Bacterial acyl carrier protein poses a problem of charge. The site considered here is mostly helical and crowded with glutamates and aspartates, with an arginine and a few hydrophobic side chains among them. An antibody Fv has to cover this surface while paying the cost of taking charged groups away from water. All structures and binding effects described here come from computational prediction, and none has been measured at the bench.

Target sequence: MADIETRVKEIIAEQLKVDDVANVTNEASFIDDLGADSLDTVQLIMELESEFDIEIPDEESTKIKTVQDAIDFIKANAK

Starting Fv: VH: QVQLQESGPGLVAPSQSLSITCTVSGFPLSRYELNWVRQPPGKGLEWLGMILLQGDTGYNSALKSRLSISKDNSKSQVFLKMNSLHTDDTARYYCARSGMASFPYWGQGTTLTVSS VL: DIVLTQSPASLSASVGETVTITCRASGNIGVSLAWYQQKQGKSPQLLVYYTDNLADGVPSRFSGSGSGTQYSLKINSLQPEDFGSYYCQHSGRYLATFGGGTKLEIK

This is the structural model for those sequences.
């Protein structure tokens, strides 16, 4: 489970081109803090679905706005 | 049921080109990343390259000039092309699906022999 | 590019022994280290992902550990079916690489 948090942050840093993964804090907003636009967030959701072999329904994906939101969803649904 | 199956020509002469197809089922190819890996007889695994969700590719730097990976999502197929074959390219060629920073699903592989 | 140096290249051990295989990365790879078992004539099978998570169906006698650049696979109480080759692997975005392999033989 702790490995999920680390891996989610690595994916976010790679996908959003954040130079230092340490800047991908749990509280960070994809749009407001990490520079994502709406297309970036759609692509990020798809990468997370692929990595963790899960489906994120559209209703749930609209609630995923911060790094912590992504971590929480994946911890609850992965495996 | 996730399945991957490689198919290729079996035997090819040196200097020719290889074309191998990975046919997948049990998942939409548009949502997963695919990898090619080879294994020469009696030797270790060598990653060749991958194709991402949107079609971008990454390649083993030592082989990049000879490799091309493409896919057709509607046919559930991923293609490996390798030019200028050498006898050293004799190997079993696998396709594998990415996930969990690993390759949880593999095909059974197809053997390529490069010989005069 | 990340290079994985796996050791030993070959290992002989008896049933019931505990063995450890190591994988050293040329740079920090975080949690993204996997282990595979390959039996003669078969495709590789995933054993461990994210450094220390066992794949489904893998016996608890297998365990992974490590961080940064040093990683290990441990097999407690070796069984006859554990023969074969073992590979570590790092997968990043656009690139992946395998260690050179360890051939495990029964004494």

Numbering runs sequentially along each chain and follows no antibody scheme. Binder residues carry the label VH or VL, and unlabelled residues belong to the target. Each trial is built on and compared with the reference, the best design so far, which is initially the starting Fv.

## Trial 1: VL D52->G

VL D52, in CDR-L2, sits near the target's D3, another negative charge. Changing it to glycine gives a large predicted loss, and the variant cannot be placed reliably on the target. The contacts do not explain this, although the aspartate may help shape its loop.

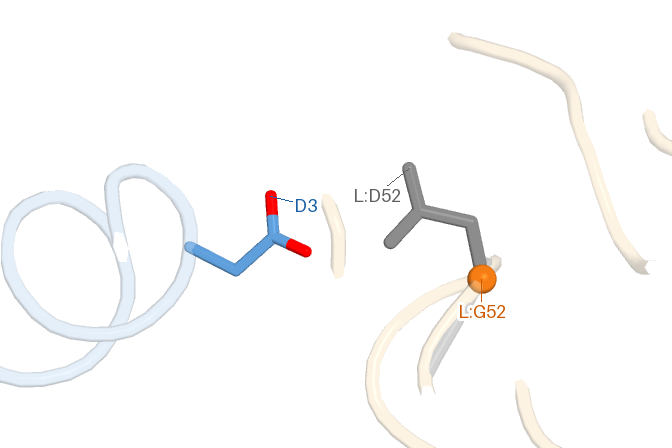
VL D52->G near target D3, with the variant laid onto the reference pose, the old side chain gray, the new residue orange and the target blue. Throughout, dashed lines are the polar contacts of just the one model drawn; the description keeps to bonds found in a majority of the models.

## Trial 2: VL R93->F

In CDR-L3, VL R93 rests against E14 and forms a salt bridge with E47. With phenylalanine here, predicted binding is greatly improved, and the variant becomes the reference. The ring lies against R7, E10, I11 and E14, and VL S32 gains a hydrogen bond to R7. Covering I11 and the carbon stems of its charged neighbours is probably worth more than the lost salt bridge.

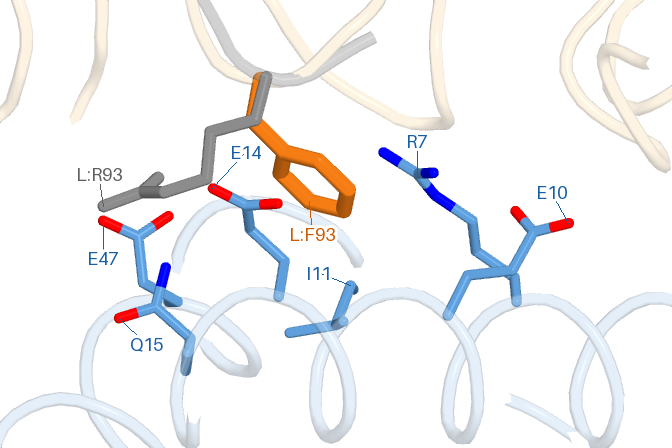
VL R93->F with target R7, E10, I11, E14, Q15 and E47.

## Trial 3: VL D52->F

The aspartate near D3, VL D52, now becomes phenylalanine. Computed binding goes down sharply. The ring finds no consistent partner on the target, so it apparently offers nothing to replace whatever the aspartate contributes.

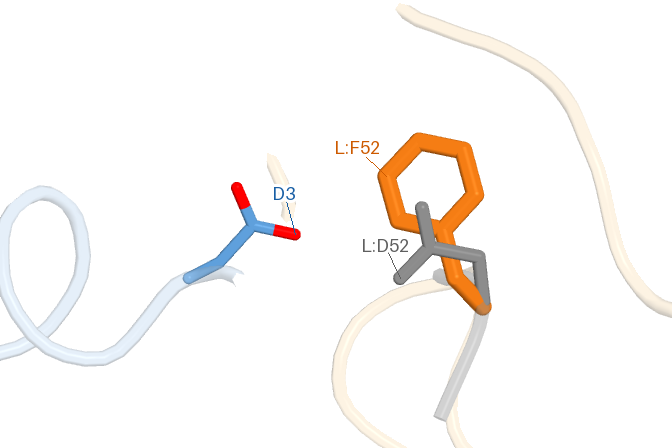
VL D52->F with target D3.

## Trial 4: VH Y32->Q and VL V31->R

VH Y32, in CDR-H1, lies against S50 and D53 and hydrogen-bonds to the latter, while VL V31, in CDR-L1, rests on T6. Changing them to glutamine and arginine has a strongly negative predicted effect. No dependable model of the complex emerges. Lost packing at either position could be responsible, and this trial cannot separate the two.

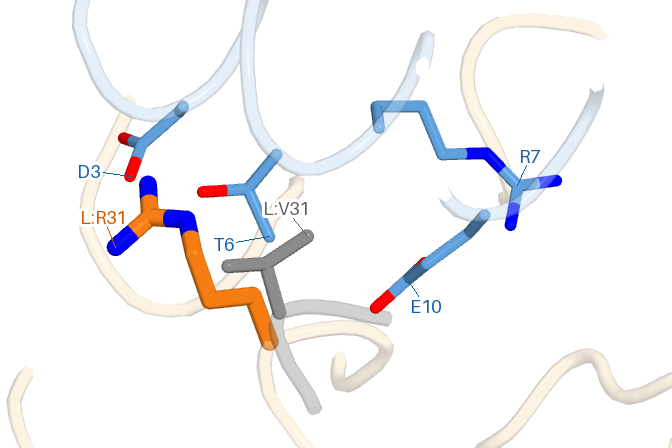
VL V31->R, laid onto the reference pose, with target D3, T6, R7 and E10.

## Trial 5: VL D52->R

Arginine reverses the charge of VL D52, the neighbour of D3. Predicted binding is greatly reduced, and the orientation of the Fv becomes uncertain. Glycine, phenylalanine and arginine all lose despite removing an apparent repulsion, which suggests that the aspartate has a role its target contacts do not reveal.

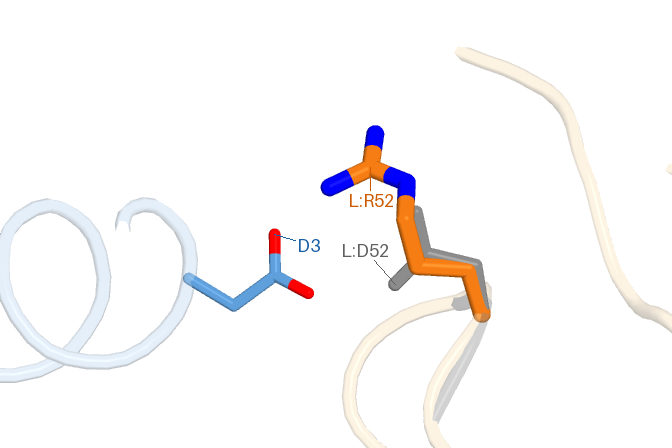
VL D52->R, laid onto the reference pose, with target D3.

## Trial 6: VH Y32->D

VH Y32, which touches S50 and hydrogen-bonds to D53, changes on its own to aspartate. The result is a large predicted loss, with no well-defined bound arrangement. A likely cause is that the change removes the ring's packing while bringing a negative charge toward D53.

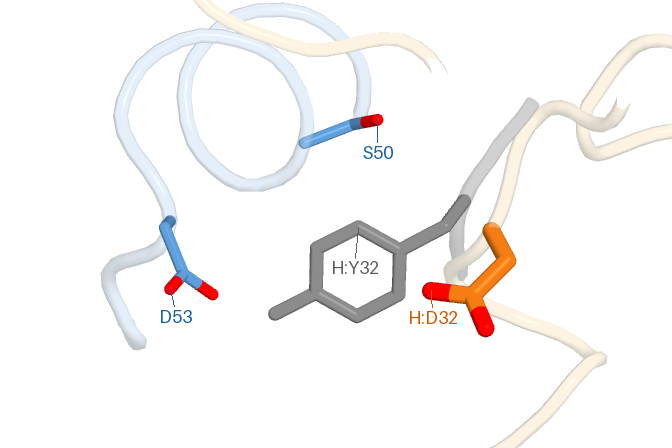
VH Y32->D with target S50 and D53.

## Trial 7: VH L53->Y

VH L53, in CDR-H2, nestles against M46, E47 and S50. With tyrosine in its place, computed binding goes down. The ring keeps only the contact with M46, and VL F93 loses its packing against E10. Leucine's branched shape seems to fit this stretch of helix better than a long, flat ring.

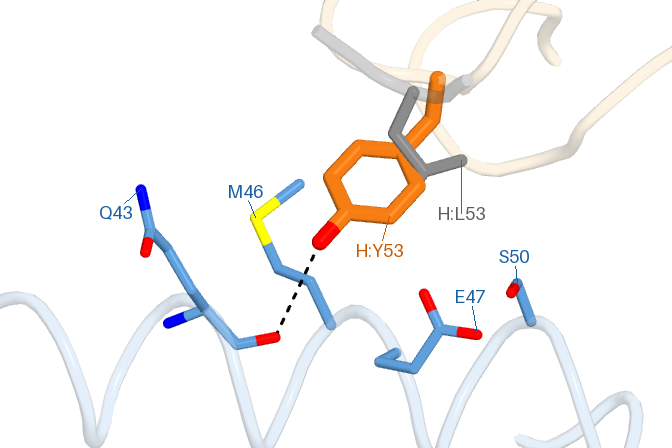
VH L53->Y with target Q43, M46, E47 and S50.

## Trial 8: VH Y32->R

Arginine replaces the tyrosine at VH 32 that contacts S50 and D53. The predicted effect is positive, and this design becomes the reference. VH R32 still lies against S50 and now makes a salt bridge with D53, although VH R31 loses its backbone hydrogen bond to S50. The long side chain probably preserves some packing while supplying a complementary charge, a reading consistent with the loss on aspartate.

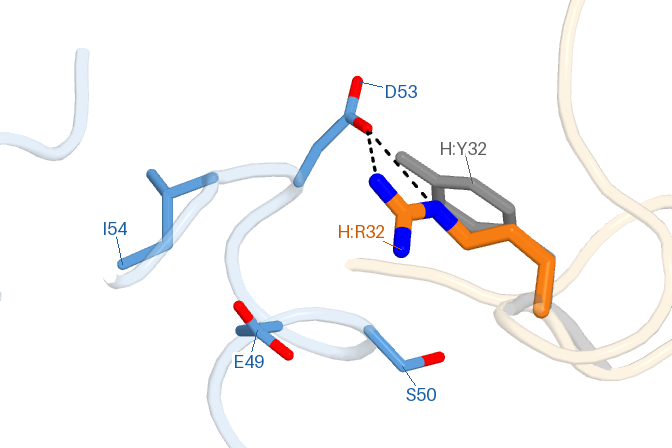
VH Y32->R with target E49, S50, D53 and I54.

## Trial 9: VH L53->V and VH Y105->V

Valine replaces both VH L53, which covers M46, E47 and S50, and VH Y105 of CDR-H3, which grazes D53. Predicted binding is reduced. VH V53 only brushes M46 and S50, VH V105 has no persistent contact, and VL F93 no longer rests against R7. Valine may be too short at VH 53, but neither change is tested alone.

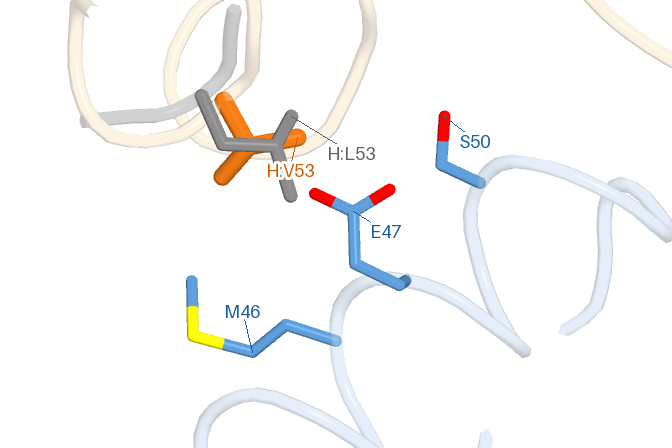
VH L53->V with target M46, E47 and S50.

## Trial 10: VH A101->E

VH A101, in CDR-H3, hydrogen-bonds to E51 through its backbone. Glutamate here brings a large predicted loss. The backbone bond survives, the new side chain packs and forms a salt bridge with R7, and VH Y105 gains a hydrogen bond to D53. However, the carboxylate also lands near E10 and E51, where repulsion and added bulk plausibly outweigh the new contacts.

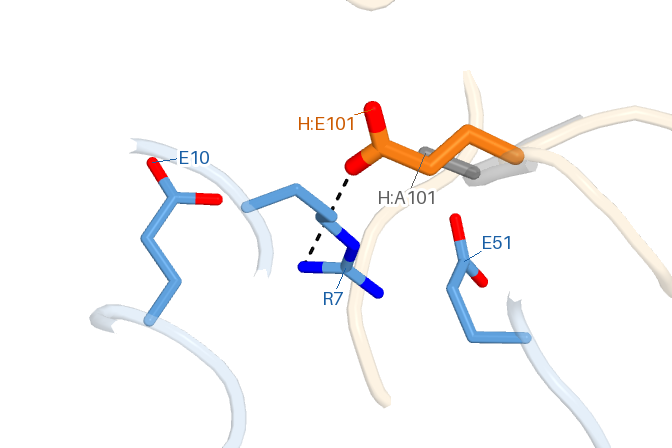
VH A101->E with target R7, E10 and E51.

## Trial 11: VH E33->K and VL S32->N

VH E33, in CDR-H1, faces the like charge of E47, and VL S32, in CDR-L1, now makes only glancing contact with R7 and E10. With lysine and asparagine respectively, computed binding goes up, and both changes enter the reference. VH K33 forms a salt bridge with E47, and VL N32 hydrogen-bonds to E10. Turning repulsion into attraction and adding a polar contact could each help, but their shares are unknown.

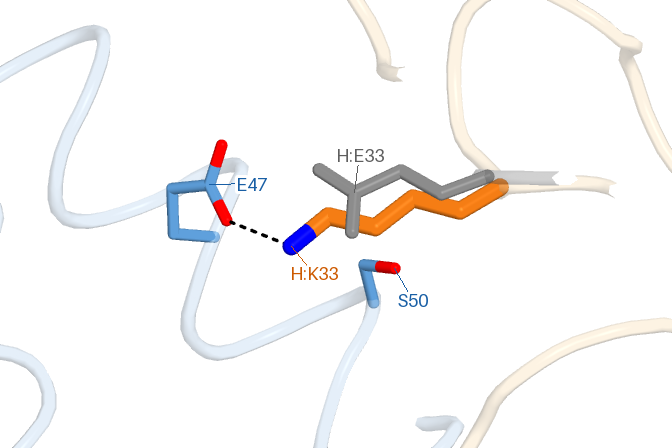
VH E33->K with target E47 and S50.

## Trial 12: VL Y50->N

VL Y50, in CDR-L2, lies against D3, R7 and F52 and hydrogen-bonds to E51. Changing it to asparagine reduces predicted binding greatly. VL N50 merely skims R7. Although VH R32 gains a hydrogen bond to the I54 backbone, VH M100 loses its packing on F52, VL V31 its packing on T6, and VL N32 its bond to E10. The tyrosine appears to help seat the surrounding loops.

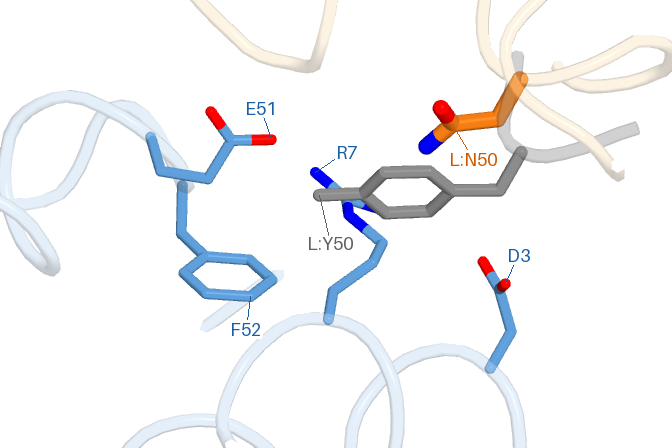
VL Y50->N with target D3, R7, E51 and F52.

## Trial 13: VL Y50->Q

Glutamine, a longer amide, takes the place of VL Y50 among D3, R7, E51 and F52. The predicted effect is strongly negative. VL Q50 scarcely reaches R7 and E51, while the packing of VL V31 on T6 and the bond from VL N32 to E10 disappear again. Extra reach seems no substitute for a broad aromatic surface.

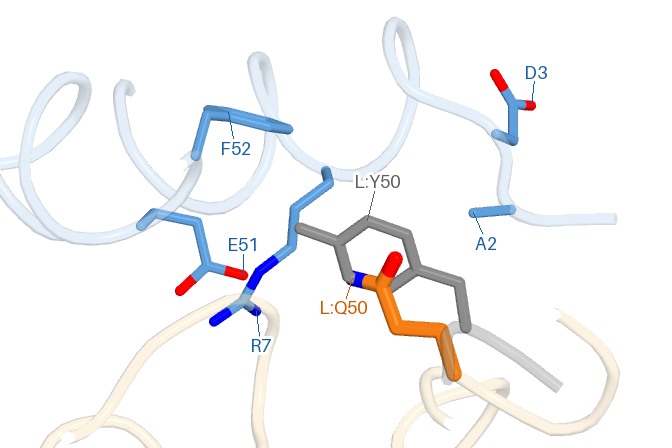
VL Y50->Q with target A2, D3, R7, E51 and F52.

## Trial 14: VL Y50->G

Glycine removes the VL Y50 side chain that contacts D3, R7, E51 and F52. Computed binding goes down steeply. VL G50 has only a faint contact with A2, VL N53 exchanges its hydrogen bond to D3 for packing against M1, and VL V31 leaves T6. Without the ring, the loop probably shifts toward the target's N terminus.

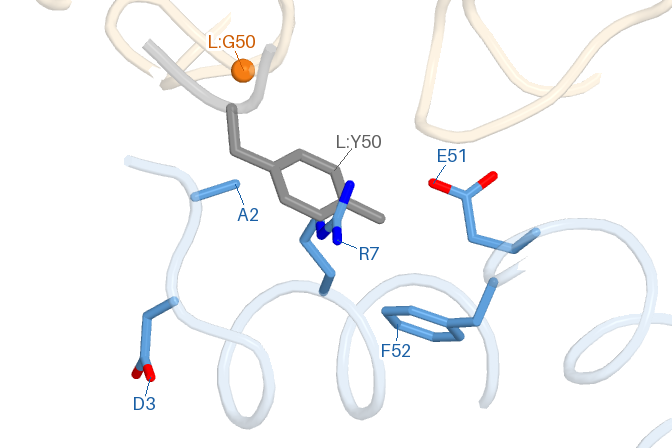
VL Y50->G with target A2, D3, R7, E51 and F52.

## Trial 15: VH A101->F

VH A101, whose backbone bonds to E51, becomes phenylalanine. This gives a large predicted loss. The ring presses against R7 and E51, and VH R32 gains a bond to the I54 backbone, but the backbone bond to E51 is gone. So are the packing of VH M100 on F52 and of VL V31 on T6, and the VL N32 bond to E10. Together with the glutamate result, this suggests little room for a large side chain.

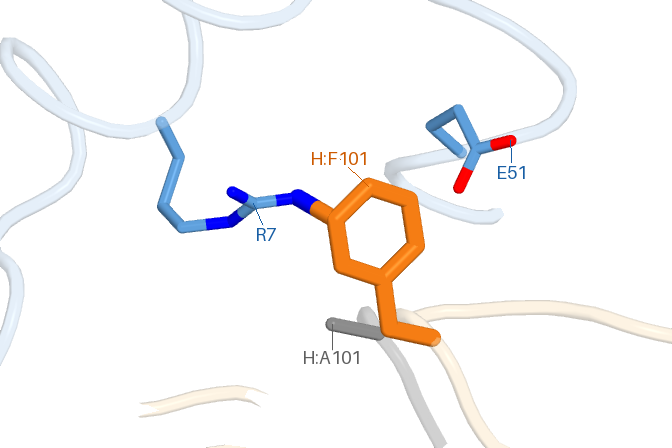
VH A101->F with target R7 and E51.

## Trial 16: VH R32->D and VL Y94->W

VH R32 touches S50 and pairs with D53, while VL Y94, in CDR-L3, hydrogen-bonds to E14. With aspartate and tryptophan respectively, predicted binding is greatly reduced. VL W94 keeps a bond to E14, but VH D32 loses the salt bridge and only grazes S50, and VH M100 comes off F52. The aspartate is the likelier cause given trial 6, though a cost from tryptophan cannot be excluded.

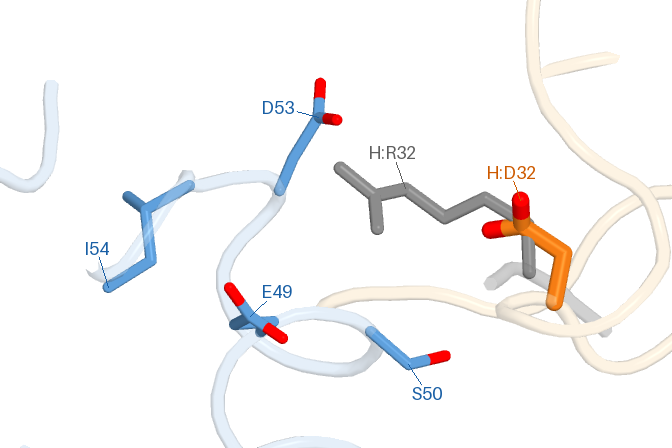
VH R32->D with target E49, S50, D53 and I54.

## The resulting design

The best design is that of trial 11. It carries VH Y32->R, VH E33->K, VL S32->N and VL R93->F, and shows a large predicted gain over the start, with a confidently modelled interface.

Final Fv: VH: QVQLQESGPGLVAPSQSLSITCTVSGFPLSRRKLNWVRQPPGKGLEWLGMILLQGDTGYNSALKSRLSISKDNSKSQVFLKMNSLHTDDTARYYCARSGMASFPYWGQGTTLTVSS VL: DIVLTQSPASLSASVGETVTITCRASGNIGVNLAWYQQKQGKSPQLLVYYTDNLADGVPSRFSGSGSGTQYSLKINSLQPEDFGSYYCQHSGFYLATFGGGTKLEIK

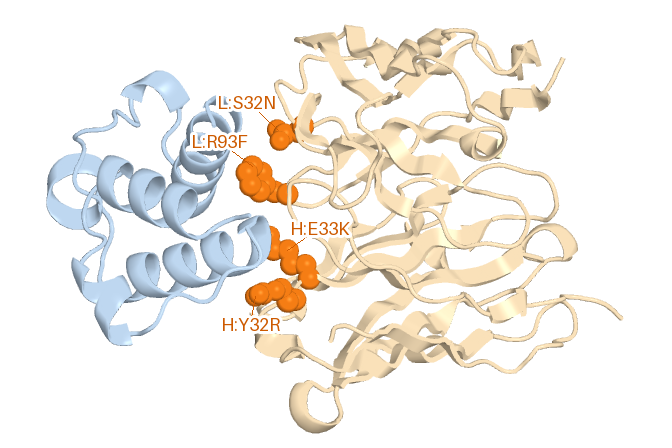
The whole final complex, with the target pale blue, the binder pale orange and the side chains that differ from the start as orange spheres.

## What this target wants

The predictions favor positive VH side chains facing the target's acidic stretch: VH R31 with E49, VH R32 and VH R97 with D53, and VH K33 with E47. Of these, only VH R32 is supported by a single change. They also favor aromatic rings in VL, with phenylalanine at VL 93 over I11 and its neighbours, and tyrosine at VL 50 against D3, R7, E51 and F52.

Leucine is the preferred fit among the residues tried at VH 53, and a small alanine at VH 101, where the CDR-H3 backbone bonds to E51. In the model, hydrogen bonds from VL N32 to E10, VL N53 to D3 and VL Y94 to E14 round out the interface.

The predictions disfavor an acid at VH 32, bulk at VH 101 and loss of the ring at VL 50. They also argue against designing by charge alone: VL 93 does better with a ring than with its salt bridge, and VL D52 outperforms every replacement tried despite lying next to D3.